# Reading an Archease Surface Through Nanobody Variants

The target is an archease domain-containing protein from Chloroflexota; archeases are best known as helpers of the RNA ligase RtcB. The binder is a nanobody of 113 residues. Both chains are numbered sequentially as shown.

Target sequence: MVRPPAFEELDHTADLALLIRGATLPELFVNAARAMFAQMTDQEPGQPAVKRRVRVTGIDVESLLVAWLNELLFLSETKREVYSGFQIHSLSARELRATVKGGPSAELDLLIKSATFHNLTVEAGPEGFQATVVLDV

Starting binder sequence: EVQLVESGGGVVQPGGSLRLSCVASRIISNLPYAAWYRQTPGNQRDWLATILSGDRTSYADSVKGRFTVSRDNAKNTVYLQMNSLRPEDTALYYCRDLVDNYWGQGTLVTVSS

Structure prediction before any mutation:
């Protein structure tokens, strides 16, 4: 007796990979956030303008980056906002504090579920940092 | 205000060793993310090595295997251990804070007979 397989491999999933660069670590984090929201919409944030304080923690730079992006996605979803301004106030070994600026969003071009750890490494080199962030869409 | 101070430079023979230090005078946690550069007259600063939190390191090919970056968080200090020194390693050596982009004044290393 042959049972059907427990799983079947479907067509490839639609993950989005972004190569992010920055001369400093705060710049890398800002550029990652800017790139992520640029994928979600090409429209400016609506009115009224808002500012949100953000604090995340992690155990290394990769976990801080993932926590940063996922907190912004959480805020965006729960407040129905998109962000276009990002200011990192502090970035330690285990903590990031920032202010983000944006406003209401009407409709998104792309729904991003989360930022992932998939093959994530923050690499340092002559021109600063780079990382490839895989977003689950 | 953050001030980074490099020390440990000097004159050494080829094949010798030196250990450079970079101390942050005002911010204990600011050196979780630091890098070393060097500069010869008339040239731009060359990246040598970076140390991230958790003591993860990366190196330029020109120094890999000879130089080692390390950290002592209790002293808020980052080190560059330089072994098997060559005349082409003669340069002014700088440390850099990779969060707030501060640079030290540099410490001179001269490798000559």
């Amino acid at each position: 007796m042959v049972r059907p397989p427990a799983f079947e491999e479907l067509d490839h999933t639609a993950d989005l990979a972004l190569l992010i660069r920055g001369a400093t670590l705060p710049e890398l984090f800002v550029n990652a956030a800017r790139a992520m929201f640029a994928q979600m919409t090409d429209q400016e944030p609506g009115q009224p303008a808002v500012k949100r304080r953000v604090r995340v923690t992690g155990i290394d730079v990769e976990s801080l980056l993932v926590a940063w992006l996922n907190e912004l996605l959480f805020l965006s979803e729960t407040k129905r906002e998109v962000y276009s301004g990002f200011q990192i106030h502090s970035l330690s070994a285990r903590e990031l504090r920032a202010t983000v600026k944006g406003g209401p969003s009407a409709e998104l071009d792309l729904l991003i579920k989360s930022a992932t750890f998939h093959n994530l490494t923050v690499e340092a080199g002559p021109e600063g940092f780079q990382a490839t962030v895989v977003l689950d869409v | 205000e953050v001030q980074l101070v490099e020390s440990g430079g000097g004159v050494v023979q080829p094949g010798g060793s030196l250990r450079l230090s970079c101390v942050a005078s005002r911010i204990i946690s600011n050196l979780p993310y630091a890098a070393w550069y060097r500069q010869t007259p008339g040239n731009q600063r060359d990246w040598l090595a970076t140390i991230l939190s958790g003591d993860r390191t990366s190196y330029a090919d020109s120094v890999k295997g000879r130089f080692t970056v390390s950290r002592d968080n209790a002293k808020n200090t980052v080190y560059l251990q330089m072994n098997s020194l060559r005349p082409e390693d003669t340069a002014l050596y700088y440390c850099r804070d990779l969060v707030d982009n501060y640079w030290g004044q540099g410490t001179l290393v001269t490798v000559s007979s």

The site on the target combines helix residues (L25, P26, V61, E62, L64), strand residues (L91, F129) and loop residues (A23, T24, S92, A93 and T121 to P126). Most are greasy or small; E62 and E123 carry negative charge. Every structure and every outcome here comes from a prediction model; nobody has measured binding in an assay.

Each variant below is compared with the incumbent, the best design so far, which at first is the starting binder.

## 1. Y33W and L98W

Q: In the incumbent, Y33 (CDR1) packs against the target's L25, S92 and A93, and its side chain hydrogen-bonds to the backbone of S92. L98 (CDR3) pairs backbone to backbone with L25 and rests on F129. Up, down, or flat: predicted binding after Y33W plus L98W?

A: Down, by a large predicted margin, so the incumbent stays. The model settles on no reliable placement, leaving no new contacts to read. Two bulky indoles may be too large for this surface, but the pair can't say which one hurts.

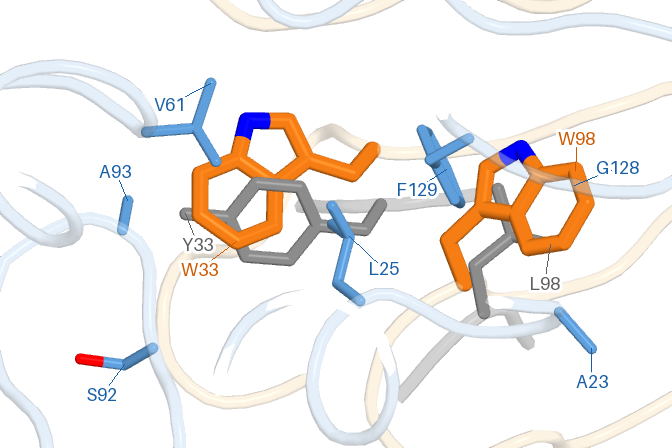
Y33W and L98W near target residues A23, L25, V61, S92, A93, G128 and F129, with old side chains gray, new ones orange and the target's residues blue. Each close-up shows one of several predicted models, with close polar atoms joined by dashes; the discussion ignores those that don't recur across predictions.

## 2. S29P and Y33S

Q: S29 (CDR1) has no lasting contact with the target, while Y33 has the contacts just described. Would S29P with Y33S be a step backward for this binder, as predicted?

A: Yes, predicted binding worsens greatly, and the incumbent stays. The pose is again unreliable. Serine is far smaller than tyrosine and has no ring, a likely handicap, though the proline could share the blame.

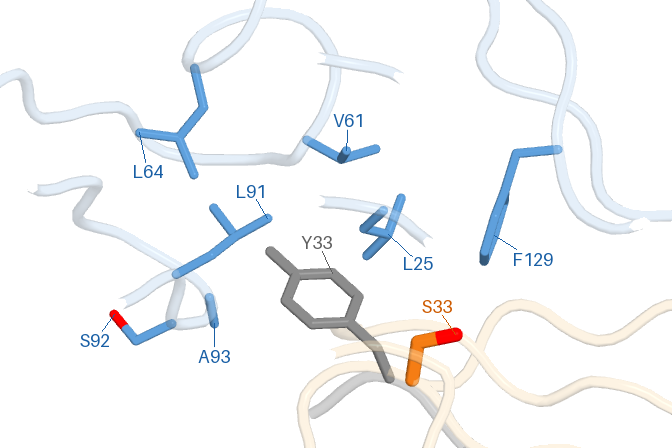
Y33S near target residues L25, V61, L64, L91, S92, A93 and F129.

## 3. V99I

Q: V99 (CDR3) only grazes the target's P26 and L91. Classify the effect of V99I on predicted binding to the target as increased, decreased, or unchanged.

A: Decreased, and by a lot in the prediction; the incumbent is kept. No dependable pose emerges. The replacement adds a single carbon to a greasy side chain, and the old contacts don't explain so large a drop.

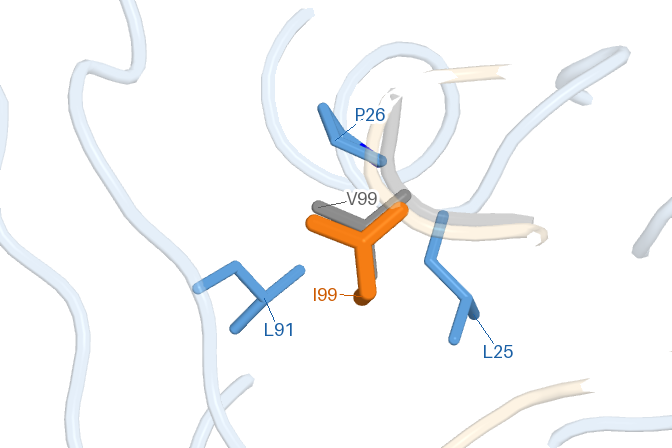
V99I near target residues L25, P26 and L91.

## 4. Y33L

Q: Y33 is now replaced alone, with its packing on L25, S92 and A93 and its hydrogen bond to the S92 backbone at stake. Does Y33L strengthen or weaken the predicted complex with the target?

A: Weakens it, again by a large predicted margin, and the incumbent stands. The model finds no trustworthy pose. Leucine is greasy but has neither the aromatic ring nor the hydroxyl, so grease alone probably isn't enough here.

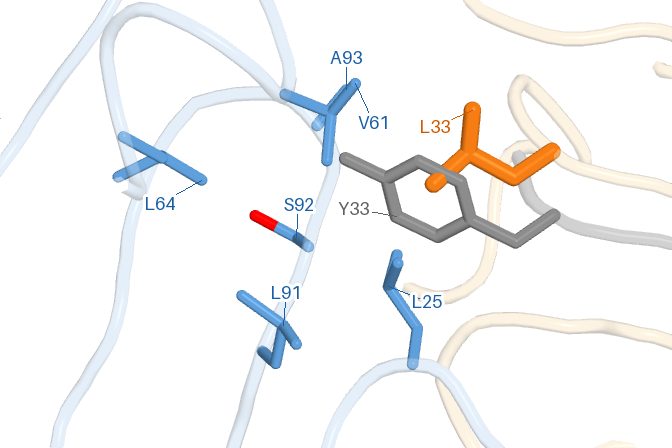
Y33L near target residues L25, V61, L64, L91, S92 and A93.

## 5. P32D

Q: P32 (CDR1), next door to Y33, packs on the target's A93. Would you kindly tell me whether the P32D variant is a gain or a loss for predicted binding, in your view?

A: Seemingly a gain, and a clear one in the prediction; P32D joins the incumbent. D32 still packs on A93, and its side chain now hydrogen-bonds to that residue's backbone. Y33 also picks up V61. The added polar contact, which proline's side chain cannot make, is the likely reason.

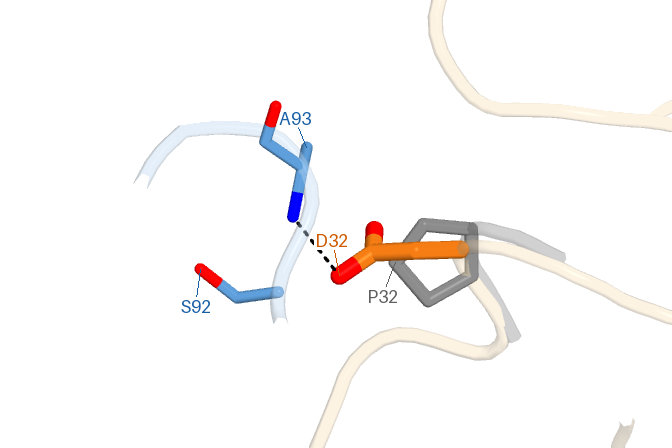
P32D near target residues S92 and A93.

## 6. R56G and L98T

Q: R56 (CDR2) forms a salt bridge with the target's E62 and hydrogen-bonds to the backbone of V122. L98 pairs with the L25 backbone and packs on F129. Is the predicted interaction with the target likely to be reinforced by R56G plus L98T?

A: No, likely undermined: the prediction is plainly worse, and the incumbent holds. G56 has no steady contact, whereas T98 keeps both of leucine's. T50 gains F129 and S58 gains A124, without making up the difference. Losing the charge pairing with E62 is a plausible cause, but the two replacements aren't separated.

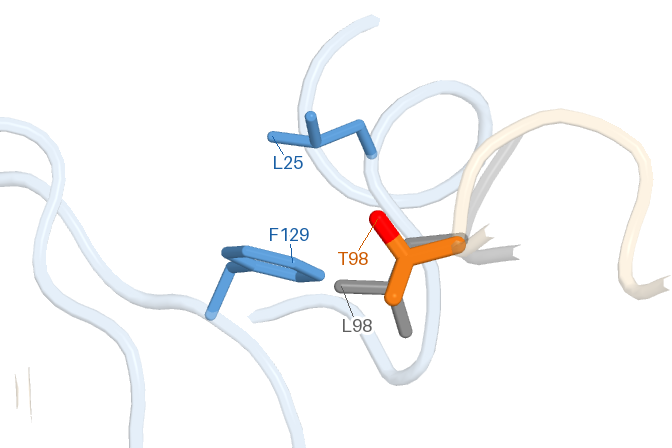
L98T near target residues L25 and F129.

## 7. D32G and L52D

Q: D32 holds A93 by packing and by a hydrogen bond to its backbone; L52 (CDR2) packs on F129. Up, down, or flat: predicted binding after D32G and L52D together?

A: Down, with a large predicted loss, so neither is carried forward. No pose can be relied on. Glycine has no side chain to hold A93, and aspartate puts a charge where a greasy residue met an aromatic one. Either could be responsible.

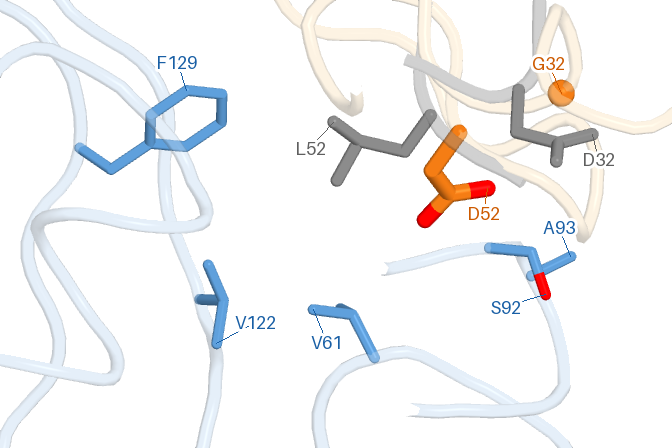
D32G and L52D near target residues V61, S92, A93, V122 and F129.

## 8. R56H and L98H

Q: R56 again offers its salt bridge to E62 and its hydrogen bond to the V122 backbone, and L98 its backbone pairing with L25 and packing on F129. Would R56H with L98H be a step backward, as predicted?

A: Yes, predicted binding worsens greatly, and the incumbent remains. H56 has no steady contact, while H98 keeps both of leucine's. T50 gains F129, but Y33 loses A93 and V99 loses P26. Histidine is shorter than arginine and often uncharged, which may cost the link to E62; the pairing leaves that unproven.

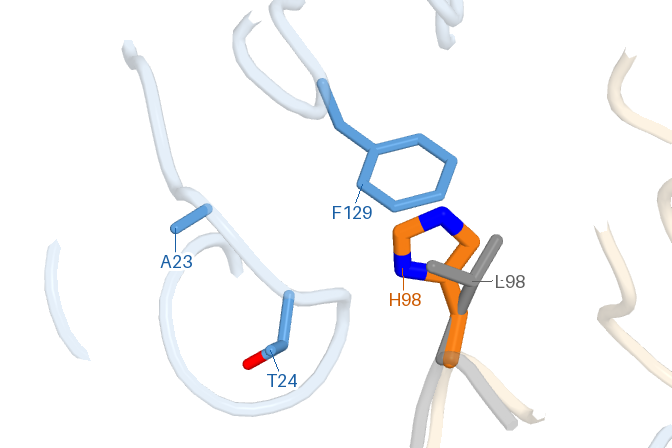
L98H near target residues A23, T24 and F129.

## 9. Y33F and S58Y

Q: Y33 now packs on L25, V61, S92 and A93 and hydrogen-bonds to the S92 backbone; S58 (CDR2) just brushes A124. Classify the effect of Y33F plus S58Y on predicted binding as increased, decreased, or unchanged.

A: Unchanged, or nearly so, in the prediction; the incumbent is retained. F33 keeps L25, V61 and A93 but loses S92. Y58 packs on E123 and A124 and hydrogen-bonds to the V122 backbone. Perhaps the gains at 58 offset the lost hydroxyl at 33, though the pair can't show it.

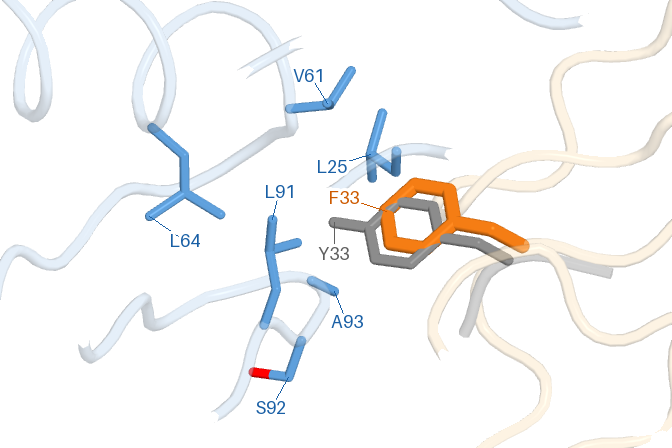
Y33F near target residues L25, V61, L64, L91, S92 and A93.

## 10. Y33Q

Q: The same tyrosine, with the same four packing partners and hydrogen bond, is replaced alone. Does Y33Q strengthen or weaken the predicted complex with the target?

A: Weakens it, by a large predicted margin; the incumbent stays. The pose is not dependable. Glutamine is polar but has no aromatic ring to set against greasy L25 and V61, a likely weakness.

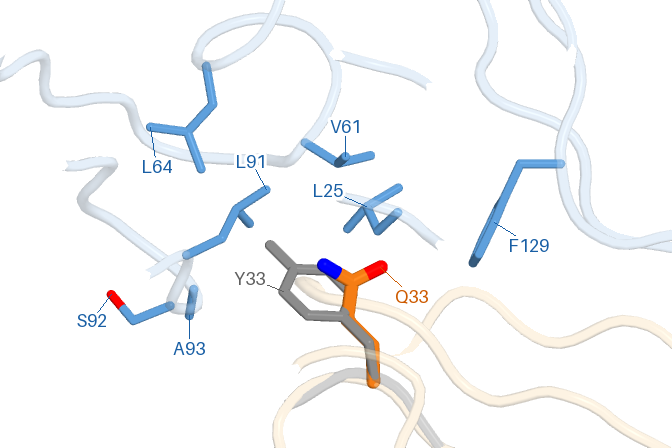
Y33Q, laid onto the earlier design's pose, near target residues L25, V61, L64, L91, S92, A93 and F129.

## 11. L52S

Q: L52 packs on the target's F129. Would you kindly tell me whether the L52S variant is a gain or a loss for predicted binding, in your view?

A: Seemingly a loss, and a large one in the prediction, so the incumbent is unchanged. The model offers no firm pose. Serine is small and polar, probably a poor partner for F129.

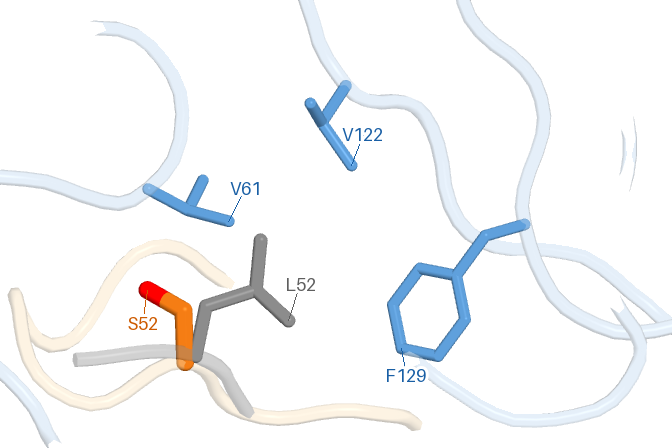
L52S, laid onto the earlier design's pose, near target residues V61, V122 and F129.

## 12. L52F and N101D

Q: L52 touches F129, and N101 (CDR3) packs on the target's T24. Is the predicted interaction likely to be reinforced by L52F plus N101D?

A: Yes, likely reinforced, with a clear predicted improvement; both replacements enter the incumbent. F52 reaches V61, V122 and A124 as well as F129, while D101 simply keeps T24. Y33 gives up its packing and hydrogen bond at S92. The larger aromatic side chain is the likelier source of the gain, but the two were not tested apart.

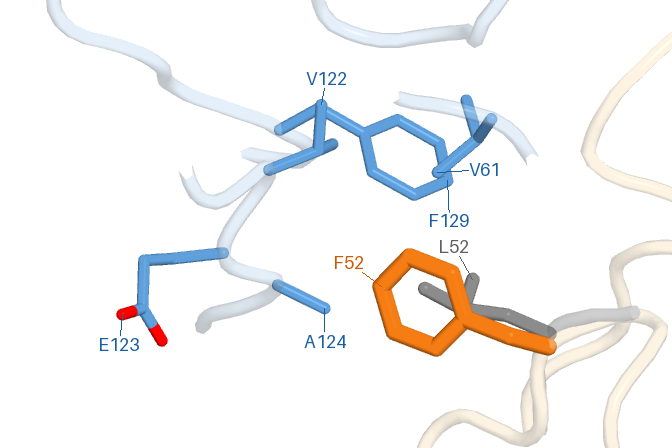
L52F near target residues V61, V122, E123, A124 and F129.

## 13. F52W

Q: F52 packs on V61, V122, A124 and F129. Up, down, or flat: predicted binding after F52W?

A: Down, and by a large predicted margin; F52 stays. W52 keeps all four contacts and adds E123, yet D32 loses its packing on A93, Y33 loses V61 and V99 loses L91. The bulkier indole may fit only at its neighbors' expense.

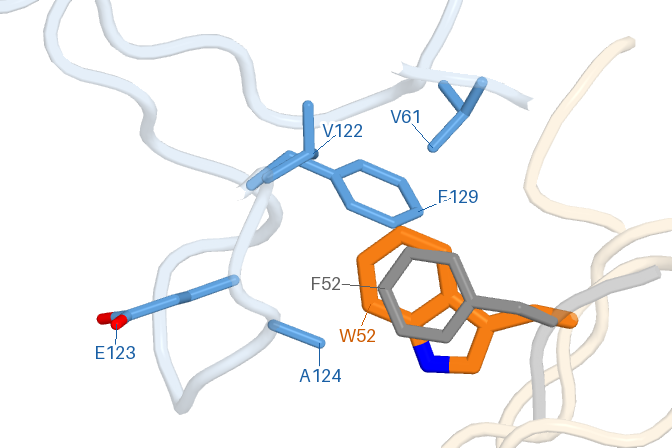
F52W near target residues V61, V122, E123, A124 and F129.

## 14. D32T and T50I

Q: D32 packs on A93 and hydrogen-bonds to its backbone; T50 (CDR2) packs on A124. Would D32T with T50I be a step backward, as predicted?

A: Yes, predicted binding worsens greatly, and the incumbent holds. T32 has no steady contact. I50 keeps A124 and adds F129, but R56 loses its hydrogen bond to V122 and V99 loses P26. Losing the aspartate's hold on A93 may matter, though T50I could contribute.

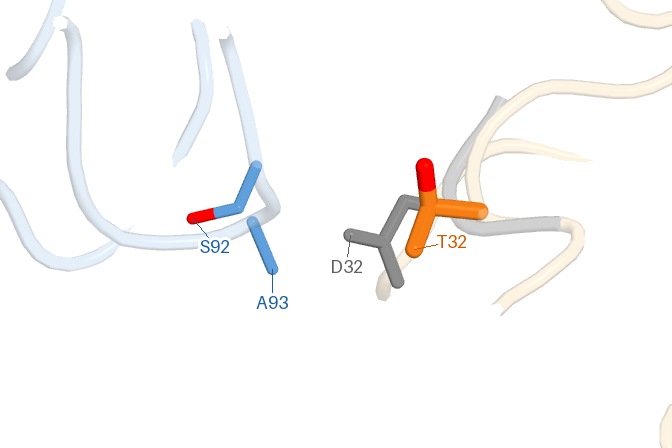
D32T near target residues S92 and A93.

## 15. S53H and D101A

Q: S53 (CDR2) packs on A93, and D101 packs on T24. Classify the effect of S53H plus D101A on predicted binding as increased, decreased, or unchanged.

A: Decreased, plainly though not drastically, in the prediction; the incumbent stays. H53 still packs on A93, while A101 hardly meets T24. Alanine's smaller side chain may explain part of the loss, but the histidine isn't cleared.

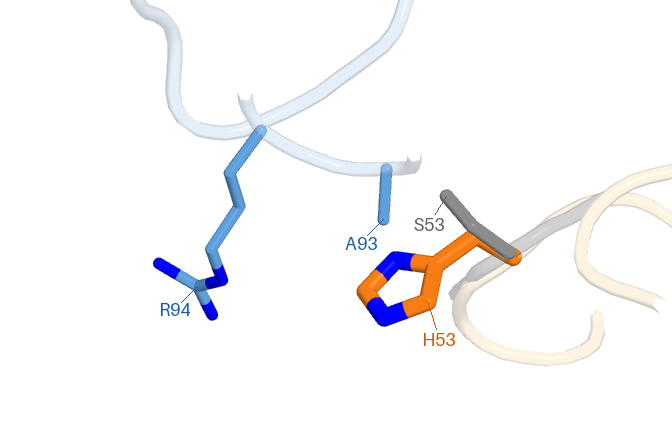
S53H near target residues A93 and R94.

## 16. F52L and L98G

Q: F52 covers V61, V122, A124 and F129; L98 pairs with the L25 backbone and packs on F129. Does F52L with L98G strengthen or weaken the predicted complex?

A: Weakens it, by a large predicted margin, so the incumbent remains. L52 keeps only F129, and G98 keeps only the backbone pairing. V99 also loses L91. Less greasy surface meets the target, a probable reason that covers both replacements.

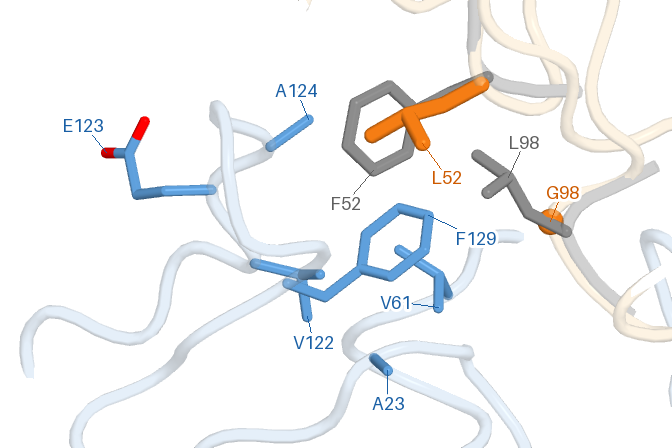
F52L and L98G near target residues A23, V61, V122, E123, A124 and F129.

## 17. T50S

Q: T50 packs on A124. Would you kindly tell me whether the T50S variant is a gain or a loss for predicted binding, in your view?

A: Seemingly a loss, and a large one in the prediction; T50 is kept. S50 scarcely meets A124, having one methyl fewer. Yet Y33 regains its packing and hydrogen bond at S92, and R96 hydrogen-bonds to the A23 backbone. The contacts don't account for the size of the drop.

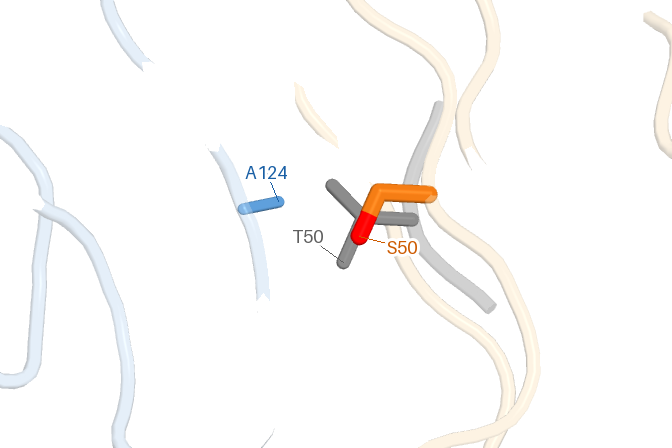
T50S near target residue A124.

## The best design

The overall best is the incumbent from variant 12, carrying P32D, L52F and N101D. It is predicted to be far better than the starting binder, with a confidently modeled interface.

Final binder sequence: EVQLVESGGGVVQPGGSLRLSCVASRIISNLDYAAWYRQTPGNQRDWLATIFSGDRTSYADSVKGRFTVSRDNAKNTVYLQMNSLRPEDTALYYCRDLVDDYWGQGTLVTVSS

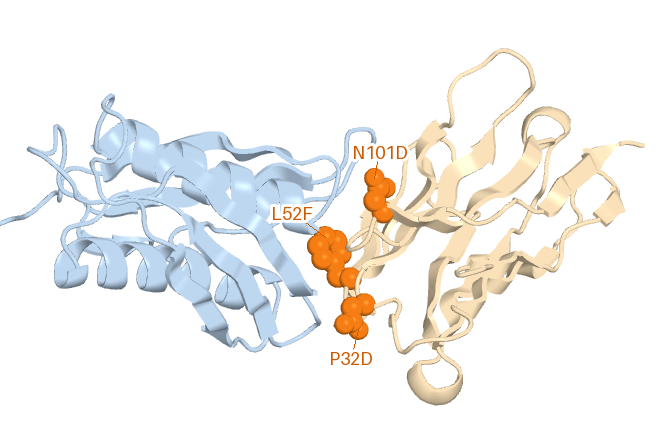
The whole final complex, with the target pale blue, the binder pale orange and the side chains that differ from the start shown as orange spheres.

## What this target wants from a binder

The predictions favor a mostly greasy contact surface pinned by a few polar links. At binder position 52, they favor phenylalanine, which spans V61, V122, A124 and F129; serine and tryptophan each fare far worse alone. At 33, they favor an aromatic ring of tyrosine's size near L25 and V61. Leucine and glutamine fail there alone, while phenylalanine held level only alongside S58Y.

At 32, aspartate beats proline in a clean comparison, apparently by holding the A93 backbone. At 56, arginine suits acidic E62, though its replacements always came with changes at 98. At 98, the backbone pairing with L25 survives several side chains, and leucine adds packing on F129; no variant tests that position alone.

Threonine at 50 and valine at 99 are best left alone, since even slight changes are predicted to be costly for reasons the contacts don't reveal. At 101, aspartate is a reasonable choice beside T24, with its own share of the gain unknown. Above all, the predictions advise against small or polar side chains at 33 and 52, and against assuming that a bigger ring with more contacts is better.